# Substitutions in a minibinder against a Flavobacterium endonuclease

The target was an endonuclease from Flavobacterium, or possibly one domain of it.

Target sequence: MNHFVYILYSPTKDTYYIGETSDLENRLHWHNSGEFKSAYSKITNDWTVFFSFECQDIIQARKIEKHIKSMKSKIYLQNLSKHPEMSKKLIDRHP

Starting binder sequence: MADIENMSSEELFELIFDLMFEITDLEEIAEEADKKKGKKKTAKEVKKAKKELLKILEEHNKAVEKGSKKAKKKVKKKLRKLIKKLAKLKKKLQ

All structures and binding outcomes described here came from computation, and none from experiment.

1. The starting design served as the reference, the running best against which a mutant was compared. L57I changed Leu57 in binder helix 2, which lay against target Ile75 and Asn79. After L57I, the binder showed a loss in predicted affinity relative to the reference, and the substitution was dropped. The mutant could not be placed on the target with confidence, so no new contacts could be assigned. Isoleucine is as hydrophobic as leucine but branches next to the backbone, which may have spoiled the fit or strained the helix.

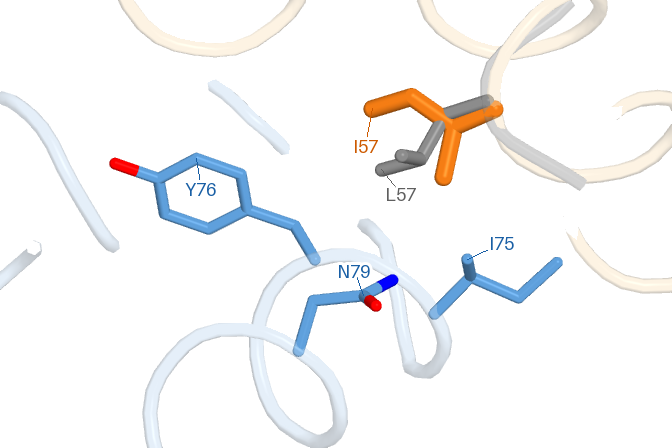
L57I beside target Ile75, Tyr76 and Asn79, with the old side chain in gray, the new one in orange and target residues in blue. Each close-up shows one of several predicted models, with close polar atoms joined by dashes; the text follows the consensus of the predictions, so the two can differ.

2. L57T replaced the same binder leucine, which touched target Ile75 and Asn79, with a smaller, polar residue. Here the substitution lowered predicted binding and was not kept. Again, no reliable model of the complex emerged. Threonine and isoleucine differ in polarity but both branch at the β-carbon, suggesting that the site depended on the shape and reach of leucine.

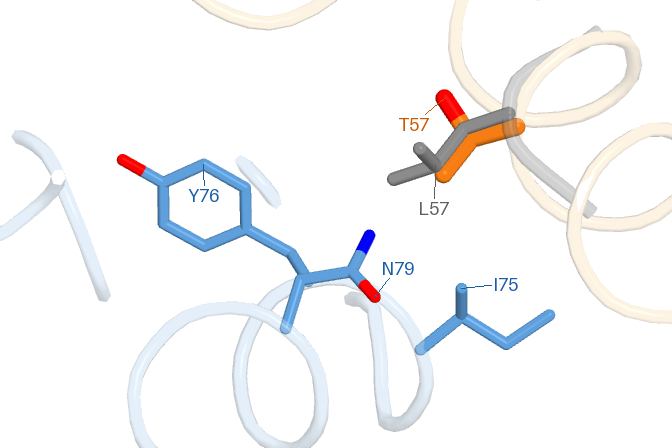
L57T beside target Ile75, Tyr76 and Asn79.

3. N61S shortened Asn61 in binder helix 2, which only grazed target Ile75 and Asn79. With N61S, the design ranked above the reference in predicted binding and became the new reference. Ser61 formed a hydrogen bond to target Asn79, and binder Phe17 gained contact with target Leu80. The short side chain probably set its hydroxyl at a suitable distance from the target amide, turning a marginal contact into a specific one.

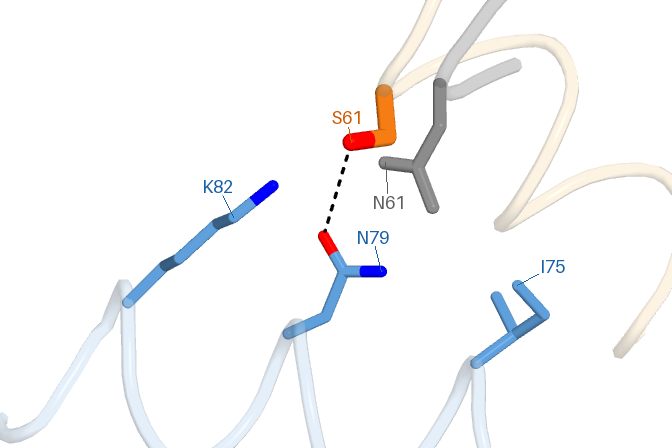
N61S with target Ile75, Asn79 and Lys82.

4. F21I changed Phe21 in binder helix 1, whose ring rested on target His67, Lys89, Leu90, Arg93 and His94. The computed verdict was improved binding, and F21I was carried forward. Ile21 kept the contacts with Lys89, Leu90 and Arg93 but not those with the histidines. Binder Phe17 shifted from target Tyr76 and Leu80 to His83 and Lys89, while binder Glu14 stopped packing on Lys89 and came near the like-charged target Glu85. These contacts did not clearly explain the gain, although a compact aliphatic group may have fitted better against Leu90 and the nonpolar stems of the basic residues.

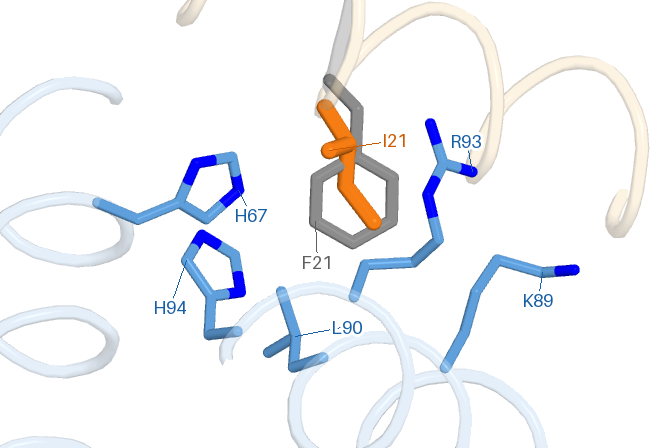
F21I with target His67, Lys89, Leu90, Arg93 and His94.

5. E10N removed the charge from Glu10 in binder helix 1, which sat close to target Glu85, another acid. The prediction rated E10N neutral for binding the target, and the reference stayed as it was. Asn10 made no lasting contact with the target. Any repulsion between the carboxylates was presumably weak, since removing it made little difference.

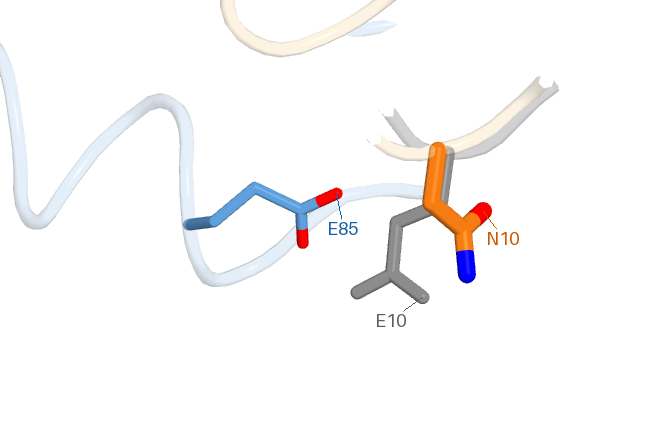
E10N near target Glu85.

6. M20L changed Met20 in binder helix 1, which packed against target Met71 and Tyr76. After M20L, the binder showed a gain in predicted affinity, and this mutant became the reference. Leu20 kept both partners. Binder Phe17 moved back from target His83 and Lys89 to Tyr76 and Leu80, binder Lys50 gained a hydrogen bond to target Ser70, and binder Glu14 lost a salt bridge to Lys89. Leucine is less flexible than methionine and may have filled the same hydrophobic site with less freedom to lose on binding.

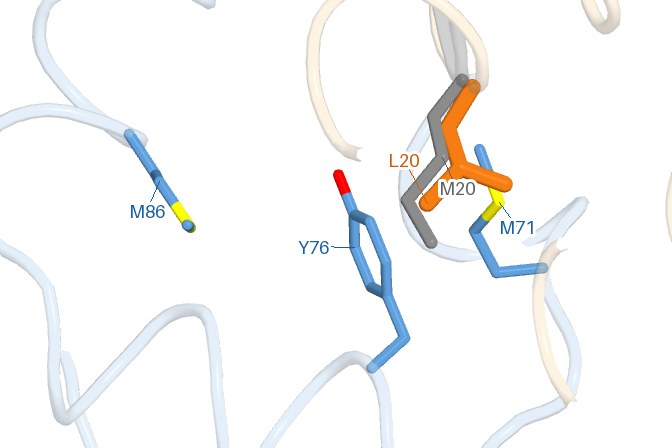
M20L with target Met71, Tyr76 and Met86.

7. F17M+I21E altered neighboring turns of binder helix 1. Phe17 touched target Tyr76, Leu80 and Met86, and in this reference Ile21 touched His67, Lys89, Leu90 and Arg93. Here the pair sharply lowered predicted binding and was discarded. Met17 retained only Met86. Glu21 hydrogen-bonded to target His67 and His94 and packed on His67 and Arg93, but no longer reached Lys89 or Leu90. Binder Asp18 also lost its packing on Lys89, while binder Phe13 gained target Asn79. The new polar contacts may not have repaid the cost of placing a carboxylate near Leu90, but neither substitution was tested alone.

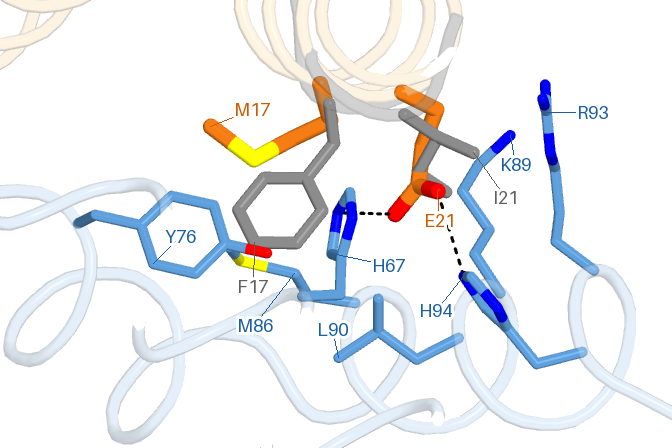
F17M+I21E with target His67, Tyr76, Met86, Lys89, Leu90, Arg93 and His94.

8. S9P+L54F changed Ser9 in binder helix 1, which had no persistent target contact, and Leu54 in helix 2, which lay on target Met71, Ser73 and Tyr76. With this pair, the design ranked far below the reference in predicted binding and was not retained. Pro9 stayed clear of the target, and Phe54 kept the partners of leucine. Binder Thr24 gained contact with Met71, but binder Lys50 lost its hydrogen bonds to target Ser70. The larger ring may have displaced helix 2, or proline may have disturbed helix 1; the effects could not be separated.

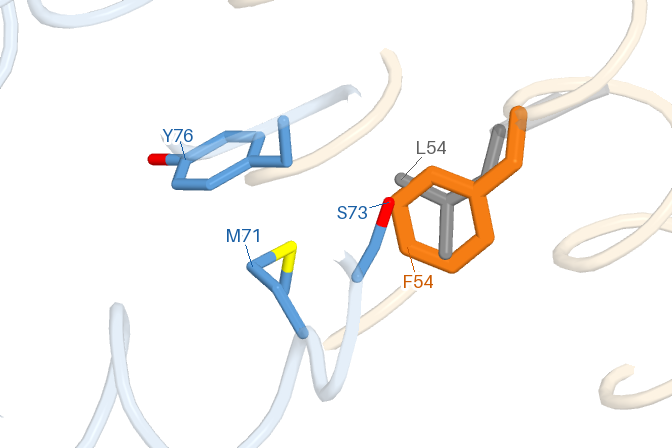
L54F with target Met71, Ser73 and Tyr76.

9. L20R introduced a long, charged side chain in place of binder Leu20, which packed on target Met71 and Tyr76. The computed verdict was greatly reduced binding, so leucine was kept. The prediction gave no dependable binding mode for this mutant. Burying a guanidinium group against this largely nonpolar surface would probably have cost hydration without supplying a countercharge.

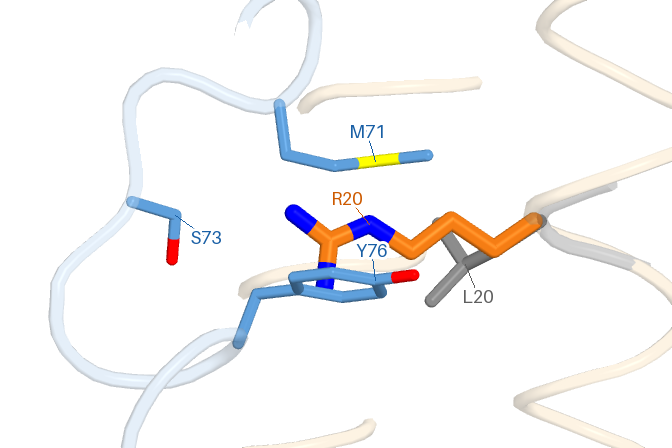
L20R, overlaid on the pose of the earlier design, with target Met71, Ser73 and Tyr76.

10. E65R reversed the charge of Glu65 in binder helix 2, which formed a salt bridge with target Lys82. The prediction rated E65R neutral for binding the target, and it was not adopted. Arg65 had no regular target partner. The lost salt bridge apparently contributed little, as is common for ion pairs exposed to water.

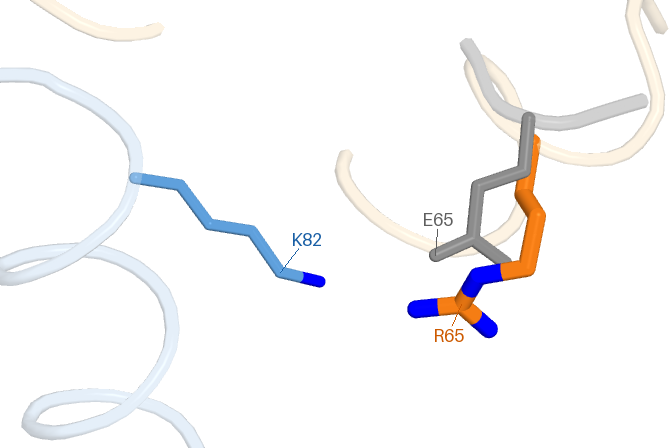
E65R near target Lys82.

11. E58K reversed the charge of Glu58 in binder helix 2, which leaned on target Ile75. After E58K, the binder showed parity in predicted affinity with the reference, which remained in place. Lys58 also leaned on Ile75, although binder Lys50 lost its hydrogen bond to the backbone of target Ser70. The Ile75 contact probably used the methylene groups that glutamate and lysine share, leaving the charge unimportant.

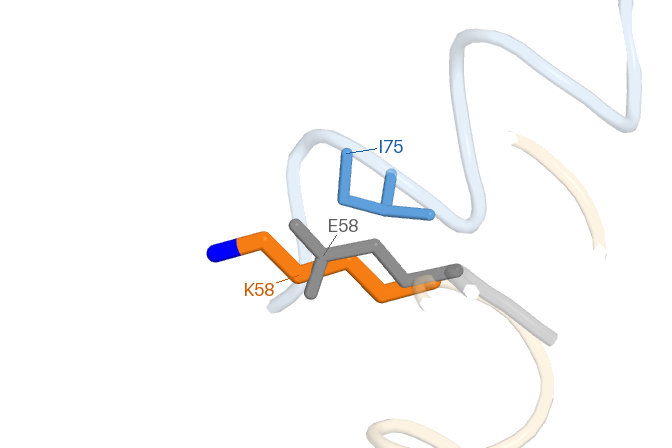
E58K beside target Ile75.

12. L54M placed an unbranched side chain at binder Leu54, which contacted target Met71, Ser73 and Tyr76. Here the substitution lowered predicted binding and was dropped. Met54 kept Met71 and Tyr76 but lost Ser73, and binder Lys50 lost its hydrogen bond to the backbone of target Ser70. That bond had also disappeared with the neutral E58K, so its loss was unlikely to be the whole cause. Together with the Phe54 mutant, the result suggested that leucine fitted this site better than longer or bulkier hydrophobic residues.

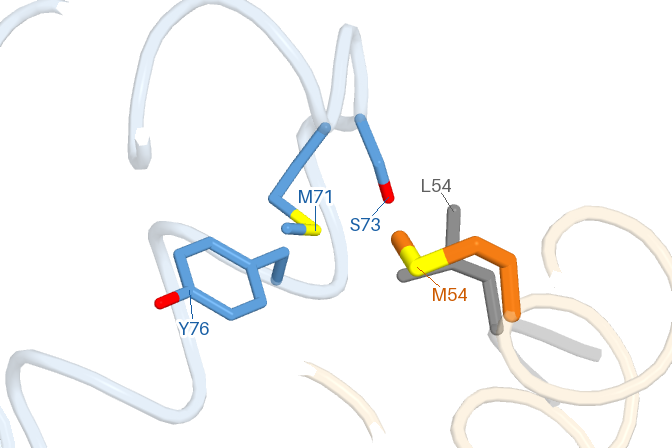
L54M with target Met71, Ser73 and Tyr76.

13. E10K+F17S changed two residues in binder helix 1. Glu10 had no stable target contact in this reference, whereas Phe17 packed on target Tyr76, Leu80 and Met86. With this pair, the design ranked above the reference in predicted binding, and both substitutions were carried forward. Lys10 lay against target Glu85. Ser17 hydrogen-bonded to the backbone of Met86 and touched Met86 and Lys89. Binder Phe13, Ile21 and Leu57 gained target Glu85, His94 and Met86, respectively, while binder Asp18 lost its salt bridge to Lys89 and binder Thr24 lost target His67. Removing the ring may have let neighboring residues close around Met86, and lysine may have complemented the acidic Glu85, but the gain could not be assigned to either substitution.

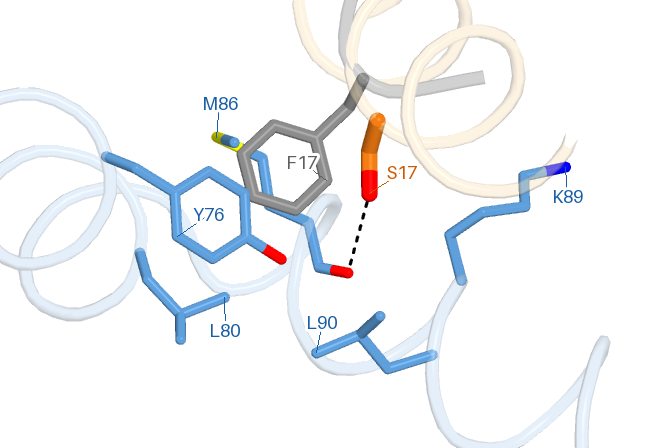
F17S with target Tyr76, Leu80, Met86, Lys89 and Leu90.

14. E58K was applied to the updated reference, in which binder Glu58 still touched target Ile75. The computed verdict was essentially unchanged binding, and glutamate was retained. Lys58 preserved the Ile75 contact, with no changes elsewhere. The agreement between the two backgrounds supported the inference that this position tolerated either charge.

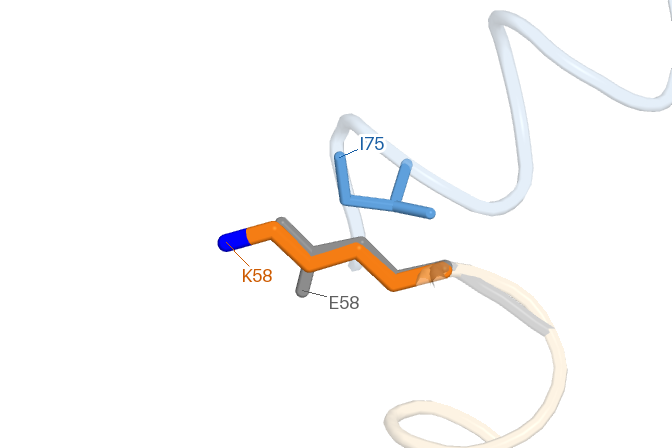
E58K in the updated reference, beside target Ile75.

15. S61M enlarged binder Ser61, which was hydrogen-bonded to target Asn79. The prediction rated S61M unfavorable for binding the target, and serine was kept. Met61 made only glancing contact with target Asn79 and His83. Binder Glu65 lost its salt bridge to target Lys82, while binder Glu14 gained one to Lys89. Like the original asparagine, methionine did not form the hydrogen bond, consistent with a preference for a short hydroxyl-bearing side chain here.

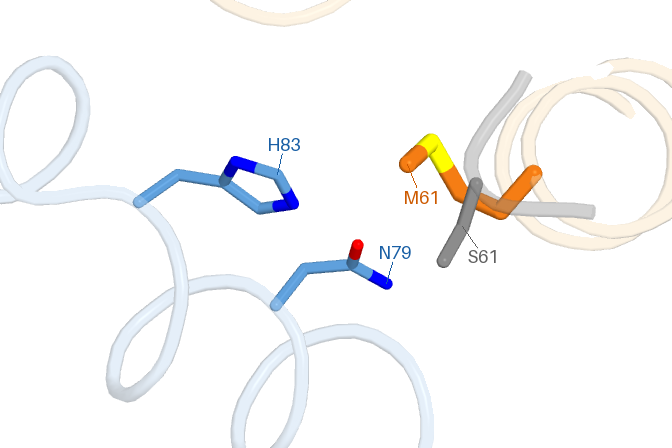
S61M with target Asn79 and His83.

16. L20V+K50F changed one residue in each of binder helices 1 and 2. Leu20 packed on target Met71 and Tyr76, and Lys50 packed on Met71 and hydrogen-bonded to both the backbone and side chain of target Ser70. After this pair, the binder showed a large loss in predicted affinity, and the reference was unchanged. Val20 kept its partners, but Phe50 kept only Met71. Binder Glu28 lost a salt bridge to target Lys66, and binder Leu54 lost Tyr76. Valine may have underfilled its site, and phenylalanine could not replace the hydrogen bonds of lysine, though their individual contributions were unresolved.

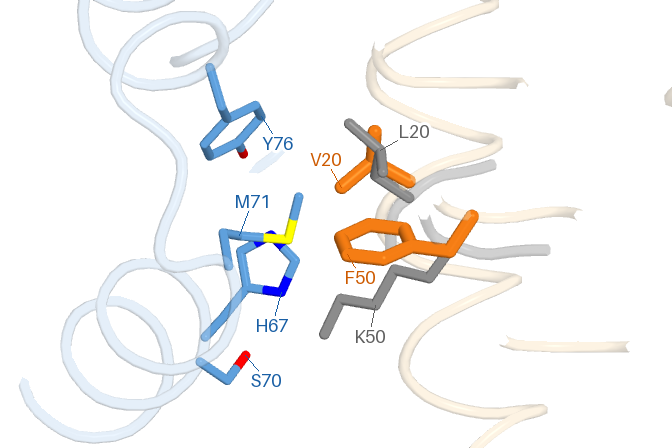
L20V+K50F with target His67, Ser70, Met71 and Tyr76.

The best design was mutant 13, which carried E10K+F17S+M20L+F21I+N61S. It ranked far above the starting design in predicted binding, and its interface was modelled with confidence.

Final binder sequence: MADIENMSSKELFELISDLLIEITDLEEIAEEADKKKGKKKTAKEVKKAKKELLKILEEHSKAVEKGSKKAKKKVKKKLRKLIKKLAKLKKKLQ

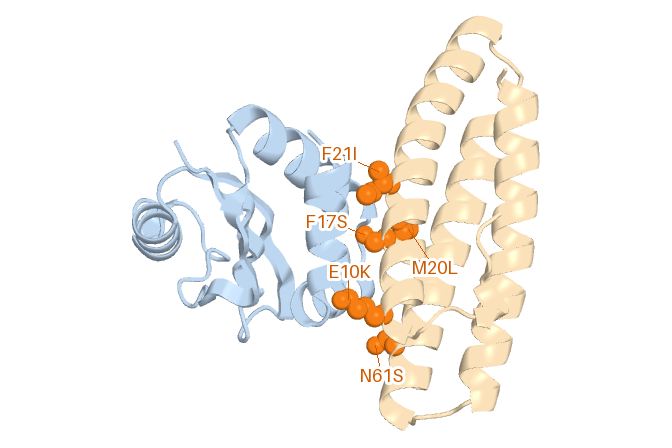
The whole final complex, with the target in pale blue, the binder in pale orange and side chains that differ from the start as orange spheres.

For this target, the predictions favored closely fitting aliphatic side chains at the center of the interface. Binder Leu20, Leu54 and Leu57 converged on target Tyr76, with Leu20 also covering Met71 and Leu57 reaching Asn79 and Met86. Binder Ile21 sat against target Leu90 and the surrounding basic residues and histidines, and binder Phe13 covered His83, Glu85 and Met86.

Around this core, the predictions favored a small hydrogen-bonding residue at binder position 61, facing target Asn79. Binder Ser17, bonded to the Met86 backbone, and Lys10, beside Glu85, were supported only as a pair. Binder Lys50 bonded to target Ser70, but its contribution was never isolated. Charge mattered little at binder positions 58 and 65.

The predictions argued against β-branched residues at binder position 57, arginine at 20, and methionine at 54 or 61. They also strongly disfavored F17M+I21E, S9P+L54F and L20V+K50F, although only as combinations.